The starting design was a 78-residue helical minibinder aimed at a sulfhydryl oxidase from Cryptosporidium. Its helix 2 lay along a largely aromatic face of the target, helix 3 reached across to a neighbouring loop, and helix 4 touched that loop's edge. All structures and binding effects described here came from computer prediction, not from experiments.

Target sequence: MFLFGKKLDKQCVEENCNDEFIDIKNKVELEGRSGKPPNLREIGAATWLYLHNMANKYPEDPNSSDKERYKNWIYHFSNLYPCKVCRNGMKKILENNPPSLNDRKDFVLWLCEFHNKVNQELGAKTYKCNYQDLLKKFNN

Starting binder sequence: KSEEERDKLLEEMKELIKELDSEEAKPLRKFAELMLDFARFDEGDLKIAMLAALIIVRYSGDEDVVKKVKKIVEKLKE

Folding the sequences together gives this model.
């Protein structure tokens, strides 16, 4: 452990603190980018990428079933995410900021702010939440 | 690739997830299963299958399991 050498290899181990919006398809070597097993940061980045793509596919005019299903998905996700610190943070955030599911724009923007709040808890970079930019960025 | 073939590959991956039996891996099995179940709903979302694959590779100590996962991923990409 290199305290003064600044080897802080655990600083982002349980994190998604700065998700790289990368093309996971081209980078799944199943042993990580460096030929090693994928770390929690890589798993986190893939997870958030998926979530943003999912939000972009949320119906523009959701029915009650859509709202309930996506609400349940968010809470299941928050309880099962493979980062204990993240799960604890998500629980607190959701208590004060339940999912906004009235239409696609609400959910896309809510997820962006949710992601930012998680990143803030981890000391990671946050992003400006603009609906049109998010639709373009996560269109795959 | 037909929807039937894709679903078979996803089911094979779920079986490999069951082989993750350490205490550290147990919560991750449920997470990976949730991801794979949602992948059937969100047609053609290869990203979620890749996430499940990353989890299996991360937490499996078994080289044969890793090889099986790589084959599944290759077939999903076809």
């Amino acid at each position: 452990m290199f305290l003064f050498g600044k080897k802080l290899d655990k600083q982002c181990v349980e994190e998604n603190c700065n998700d790289e919006f990368i093309d996971i398809k081209n980078k799944v070597e199943l042993e990580g980018r460096s030929g090693k097993p994928p770390n929690l940061r890589e798993i986190g980045a893939a997870t958030w990428l998926y979530l943003h793509n999912m939000a972009n596919k949320y119906p523009e005019d959701p029915n009650s079933s859509d709202k309930e299903r996506y609400k349940n998905w968010i809470y299941h996700f928050s309880n099962l995410y493979p980062c204990k610190v993240c799960r604890n943070g998500m629980k607190k955030i959701l208590e004060n900021n339940p999912p906004s599911l009235n239409d696609r724009k609400d959910f896309v923007l809510w997820l962006c702010e949710f992601h930012n709040k998680v990143n803030q808890e981890l000391g990671a970079k946050t992003y400006k939440c603009n609906y049109q930019d998010l639709l373009k960025k996560f269109n795959n | 690739k037909s929807e039937e073939e894709r679903d078979k590959l996803l089911e094979e991956m779920k079986e490999l997830i069951k082989e993750l039996d350490s205490e550290e891996a147990k919560p991750l099995r449920k997470f990976a299963e949730l991801m794979l179940d949602f992948a059937r709903f969100d047609e053609g979302d290869l990203k979620i299958a890749m996430l499940a694959a990353l989890i299996i590779v991360r937490y499996s100590g078994d080289e044969d399991v890793v090889k099986k996962v790589k084959k599944i991923v290759e077939k999903l990409k076809e």

The first candidate, p.Leu54Ile, ranked worse. In helix 3, the binder's Leu54 had rested against target Val28 and Pro38, and with isoleucine the complex could not be modelled reliably. Branching next to the backbone may have fitted this spot poorly.

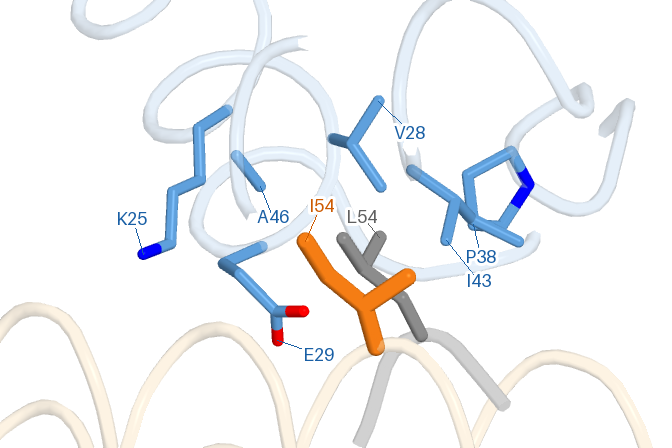
Close-up of p.Leu54Ile near target Val28 and Pro38, with the old side chain gray, the new one orange and target residues blue. Only one of the repeated predictions is pictured each time, with dashes for its possible hydrogen bonds; the description keeps to bonds found in a majority of the models.

The helix 2 mutation p.Leu34Glu was predicted to bind better. Leucine had touched target Trp73, His76 and Leu80. Glutamate kept the last two and hydrogen-bonded to His76, suggesting that this site welcomed a polar tip. Binder Met35 also reached target Tyr50 as binder Asp45 left it. This became the parent sequence.

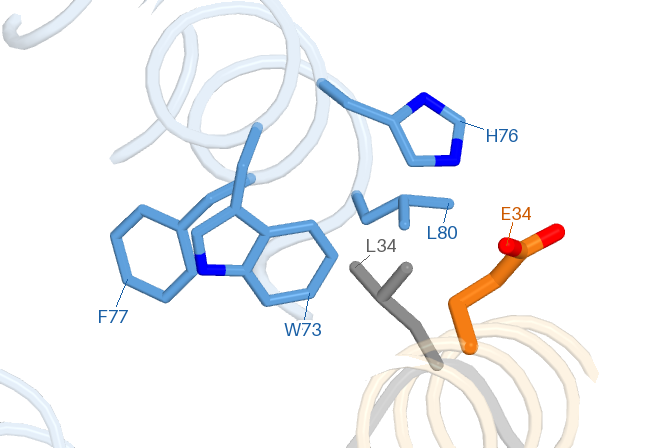
p.Leu34Glu beside target Trp73, His76 and Leu80.

With p.Met50Leu, the ranking was essentially unchanged. Methionine had only grazed target Val28 and Leu30, and leucine grazed Val28, so probably little was at stake. The parent sequence stayed.

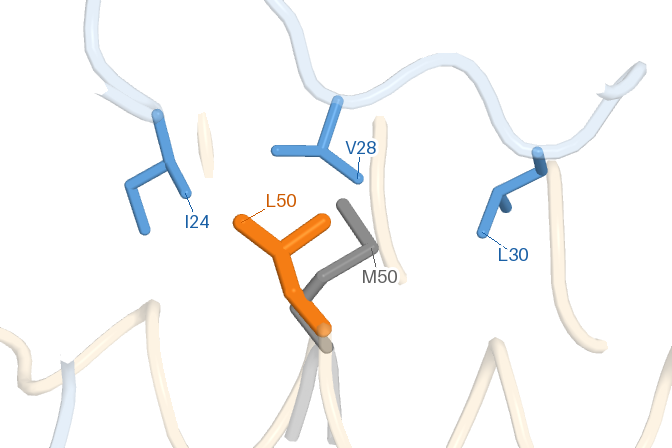
p.Met50Leu near target Val28 and Leu30.

The predicted effect of p.Val57Asp was neutral. Aspartate kept valine's contact with target Pro38 and added a salt bridge and a backbone hydrogen bond to target Arg33. The cost of stripping water from the charges may have cancelled the gain, and the mutation was not kept.

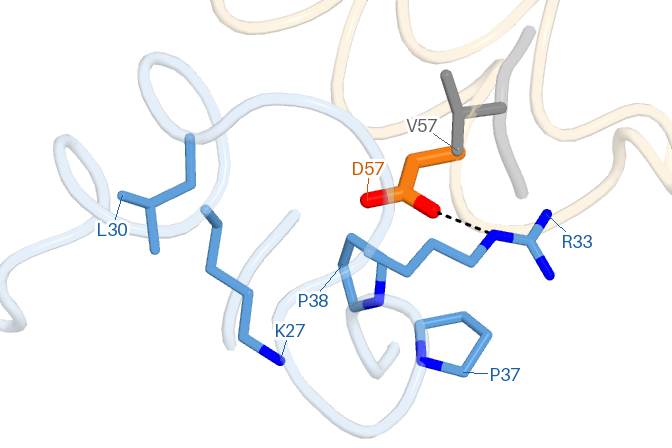
p.Val57Asp with target Arg33 and Pro38.

Next, p.Arg58Phe ranked far worse. Arg58, in the binder's helix 3, had hydrogen-bonded to the backbone of target Pro38 while lying against Pro38, Leu40 and Ile43. A phenyl ring cannot donate that bond, and no dependable binding mode emerged.

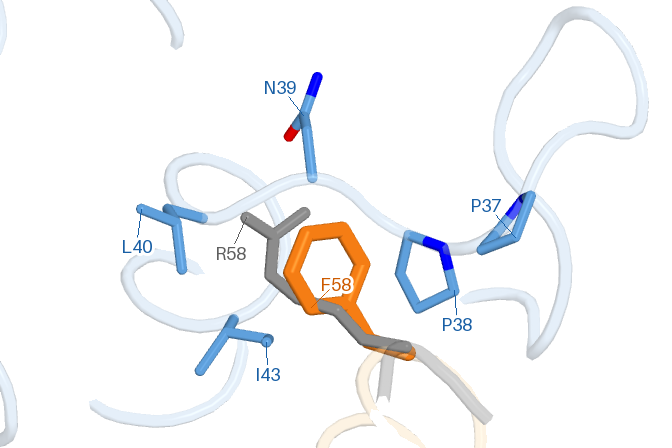
p.Arg58Phe laid onto the earlier design's pose, near target Pro38, Leu40 and Ile43.

For p.Lys47Tyr, predicted binding stayed about level, and the parent sequence was retained. Tyrosine preserved lysine's contacts with target Leu49, Tyr50 and Asn53 but dropped its hydrogen bond to the Asn140 backbone, which was apparently dispensable.

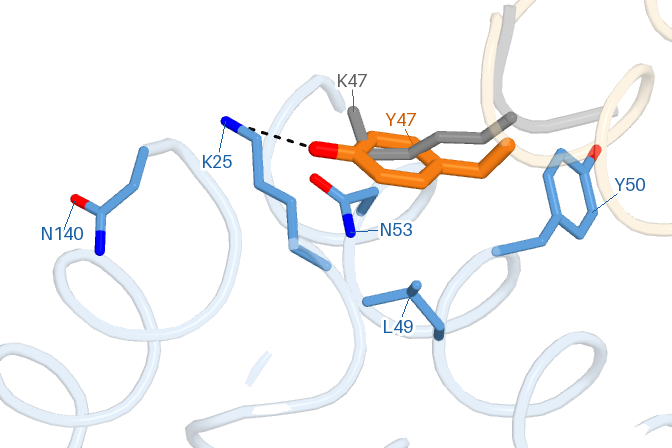
p.Lys47Tyr among target Leu49, Tyr50, Asn53 and Asn140.

The neighbouring mutation p.Ile48Tyr was predicted to bind worse. Isoleucine had leaned on target Tyr50, whereas the variant's placement was uncertain. There may have been too little room for another ring.

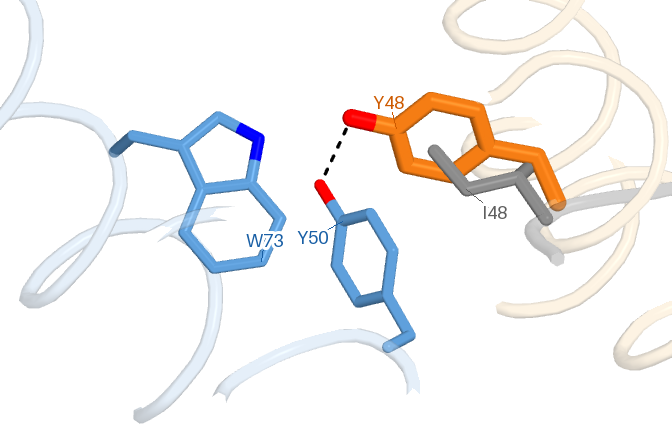
p.Ile48Tyr near target Tyr50 and Trp73.

The candidate p.Arg58Asn ranked far worse, with no trustworthy model of the complex. Asparagine can donate hydrogen bonds but is much shorter than arginine. Together with the phenylalanine result, this suggested that the site needed both reach to the target's Pro38 backbone and a donor at the tip.

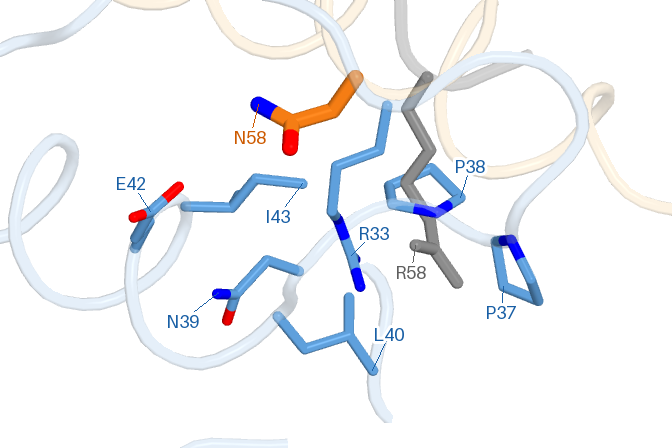
p.Arg58Asn near target Pro38, Leu40 and Ile43.

In helix 2, p.Phe31Trp had a negative predicted effect. Phenylalanine had nestled among target Thr47, Phe77, Leu80, Tyr81 and Pro82. Tryptophan kept all but Thr47, and binder Ile55 came away from target Ile43, as though the larger ring had nudged the partners apart.

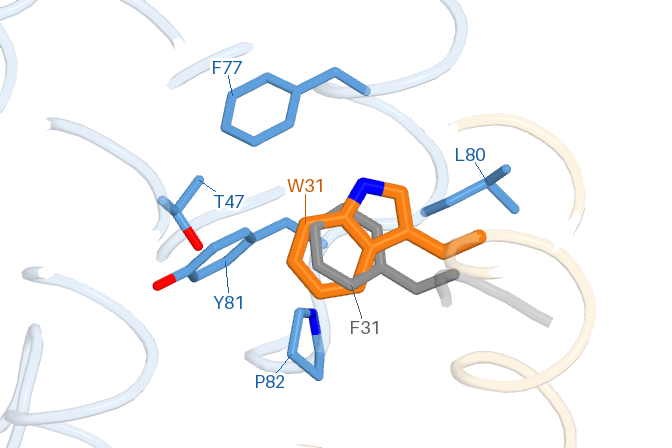
p.Phe31Trp with target Thr47, Phe77, Leu80, Tyr81 and Pro82.

The combination p.Lys47Gln + p.Ala53Leu + p.Leu54Pro ranked far worse. Binder Ala53 had touched target Leu30, Leu54 had met Val28, Leu30 and Pro38, and Lys47 had bonded to Asn140. The variant could not be placed with confidence. Proline disrupting helix 3 was a plausible cause, although no mutation was isolated.

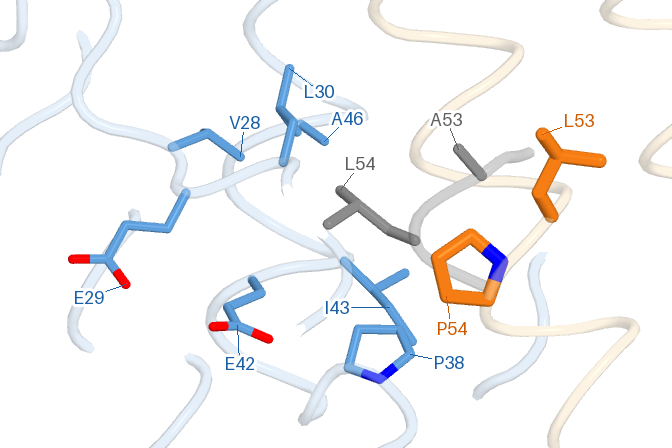
p.Leu54Pro and p.Ala53Leu near target Val28, Leu30 and Pro38.

In helix 4, p.Lys70Thr left the ranking much as it was and was not adopted. Lysine had touched target Leu30 and formed a salt bridge with Glu31, while threonine merely brushed Val28. Either the bridge mattered little, or new contacts from binder Met50 to target Lys25 and binder Leu51 to target Ala46 compensated.

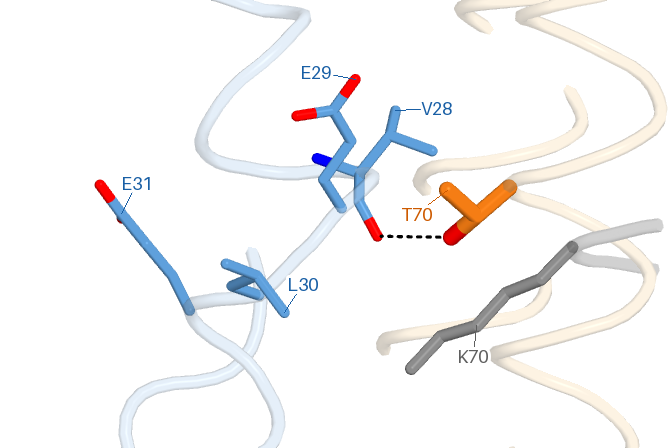
p.Lys70Thr near target Val28, Leu30 and Glu31.

The candidate p.Met35Tyr was predicted to bind worse. Methionine had spanned target Tyr50 and Trp73, but tyrosine touched only Trp73. Binder Glu34 also lost its bond to target His76, and binder Lys70 its bridge to target Glu31. A flexible chain probably fitted between the target's rings more easily.

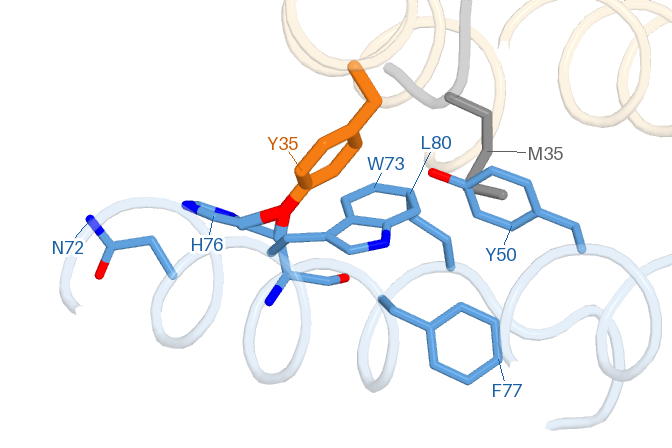
p.Met35Tyr with target Tyr50, Trp73 and His76.

With p.Asp42Met + p.Lys47Glu + p.Leu51Ala, the design ranked far better and became the parent sequence. Binder position 42 traded a hydrogen bond to target Tyr50 for nonpolar contact with Tyr50 and Met54. Glu47 lay against target Leu49, Asn53 and Asn140, without lysine's hydrogen bond. Ala51 touched target Ala46, where leucine had met Ile43 and Thr47.

Elsewhere, binder Met35 reached target Thr47, and backbone hydrogen bonds linked binder Met35 to target Tyr50 and binder Phe41 to target Tyr70, although the His76 bond disappeared. A smaller residue at 51 may have let the helices settle closer, but the credit could not be divided among the mutations.

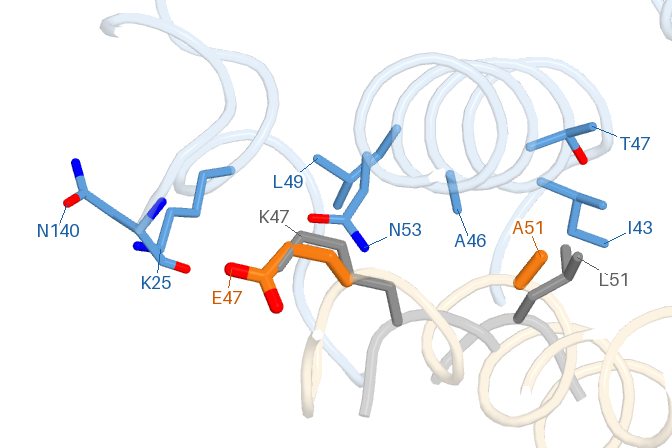
p.Lys47Glu and p.Leu51Ala near target Ala46, Leu49, Asn53 and Asn140.

The predicted effect of p.Lys70Phe was strongly negative. Lysine had touched target Leu30, whereas the ring met Val28. Far away in helix 2, binder Met35, Phe41 and Met42 lost links to target Thr47, Tyr70 and Tyr50, respectively. Since threonine had been tolerated earlier, the ring's bulk was a likelier cause than the missing charge.

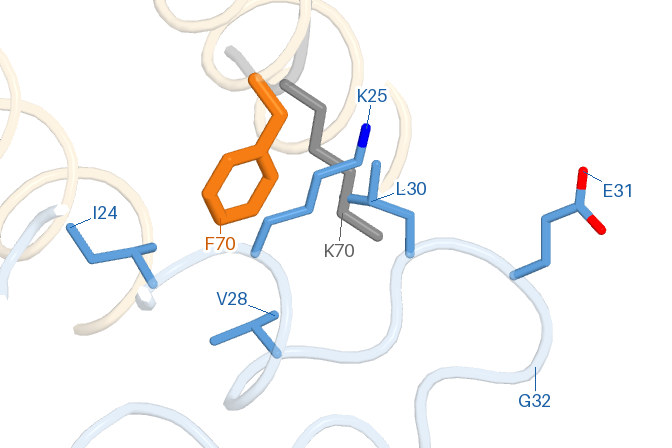
p.Lys70Phe near target Val28, Leu30 and Glu31.

The mutation p.Pro27Glu ranked far worse. Glutamate kept proline's contact with target Pro82 and added a salt bridge to Arg87, but the binder shifted. Its Arg58 ended up near the like-charged target Arg33, its Met35 left target Thr47, and its Glu43 lost bonds to target Asn53 and Lys57. Proline's rigidity may have helped position helix 2.

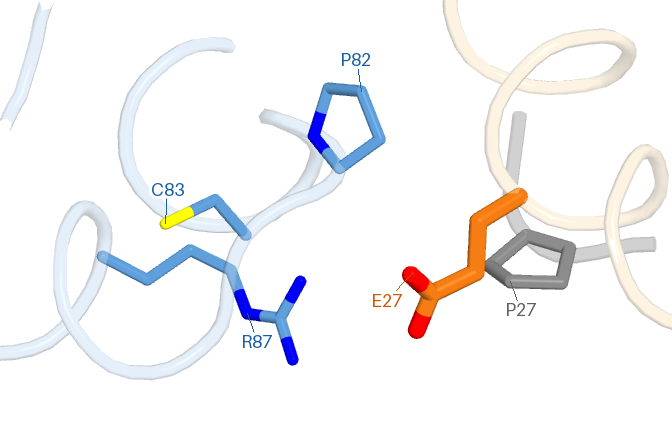
p.Pro27Glu beside target Pro82 and Arg87.

The candidate p.Ile48Glu was predicted to bind better and was carried forward. Glutamate kept isoleucine's contact with target Tyr50 and added a hydrogen bond to Asn53. Binder Glu47 also bonded to Asn53, while binder Glu43 let go of it, and binder Met42 reached target Lys57. A slim chain with a polar end seemed to suit this spot better than the ring tried earlier.

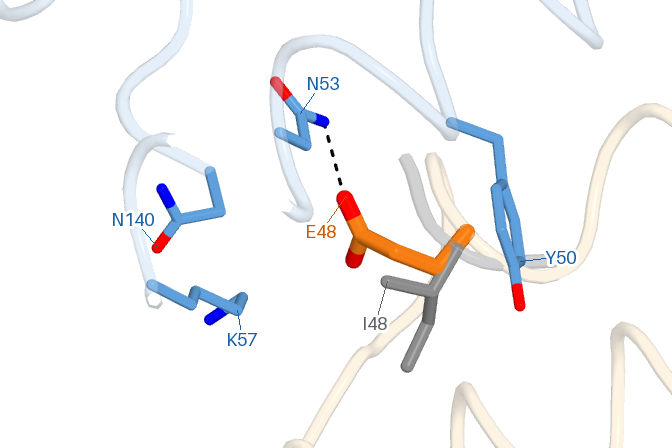
p.Ile48Glu with target Tyr50, Asn53 and Lys57.

The combination p.Glu43Ala + p.Glu47Tyr + p.Tyr59Leu ranked far worse. Binder position 43 only skimmed target Lys57 before and after, and position 59 lost a faint contact with target Leu40. Tyr47 touched target Leu49, Asn53 and Asn140 but lacked glutamate's salt bridge to Lys25 and hydrogen bond to Asn53. Binder Met35 and Met42 also lost links to target Tyr50. The missing glutamate bonds may have mattered, but this was not isolated, and tyrosine had been neutral when it replaced lysine.

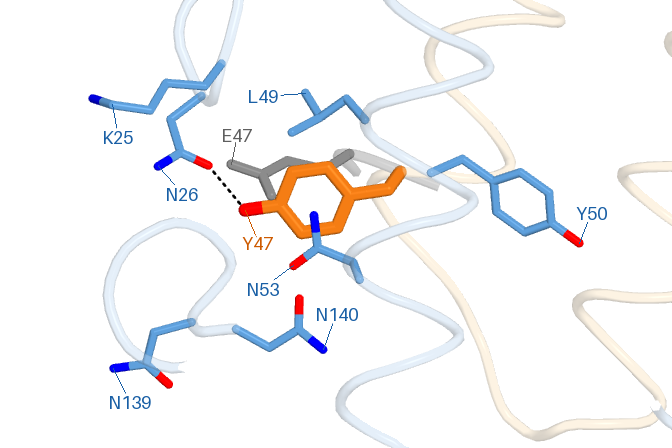
p.Glu47Tyr near target Lys25, Leu49, Asn53 and Asn140.

The best design overall carried p.Leu34Glu + p.Asp42Met + p.Lys47Glu + p.Ile48Glu + p.Leu51Ala. It ranked far better than the start, and its interface was predicted with confidence.

Final binder sequence: KSEEERDKLLEEMKELIKELDSEEAKPLRKFAEEMLDFARFMEGDLEEAMAAALIIVRYSGDEDVVKKVKKIVEKLKE

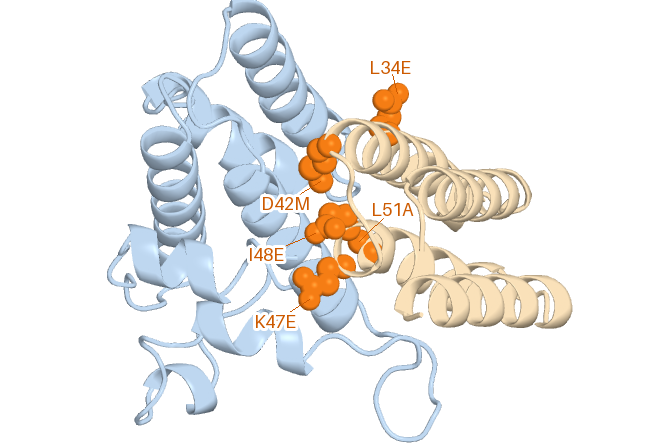
The final complex, with the target pale blue, the binder pale orange and side chains that differ from the start as orange spheres.

For this target, the predictions favored well-fitted nonpolar side chains on helix 2: binder Phe31 against target Phe77 and Leu80 to Pro82, and binder Met35 between target Tyr50 and Trp73. Binder Phe38 and Phe41 covered target Tyr70, though neither was varied. On helix 3, they favored leucine at 54 and arginine at 58, both beside target Pro38. Glutamate was preferred at binder position 34, by target Trp73 and Leu80, and at 48, by target Asn53. Binder Met42, Glu47 and Ala51 were supported only as a set.

The predictions argued against new or larger rings at binder positions 31, 35, 48, 58 and 70, against shortening Arg58, and against replacing Leu54 with isoleucine or Pro27 with glutamate. An added salt bridge was not enough on its own to improve predicted binding, so each new contact is best judged by what happens to the rest of the interface.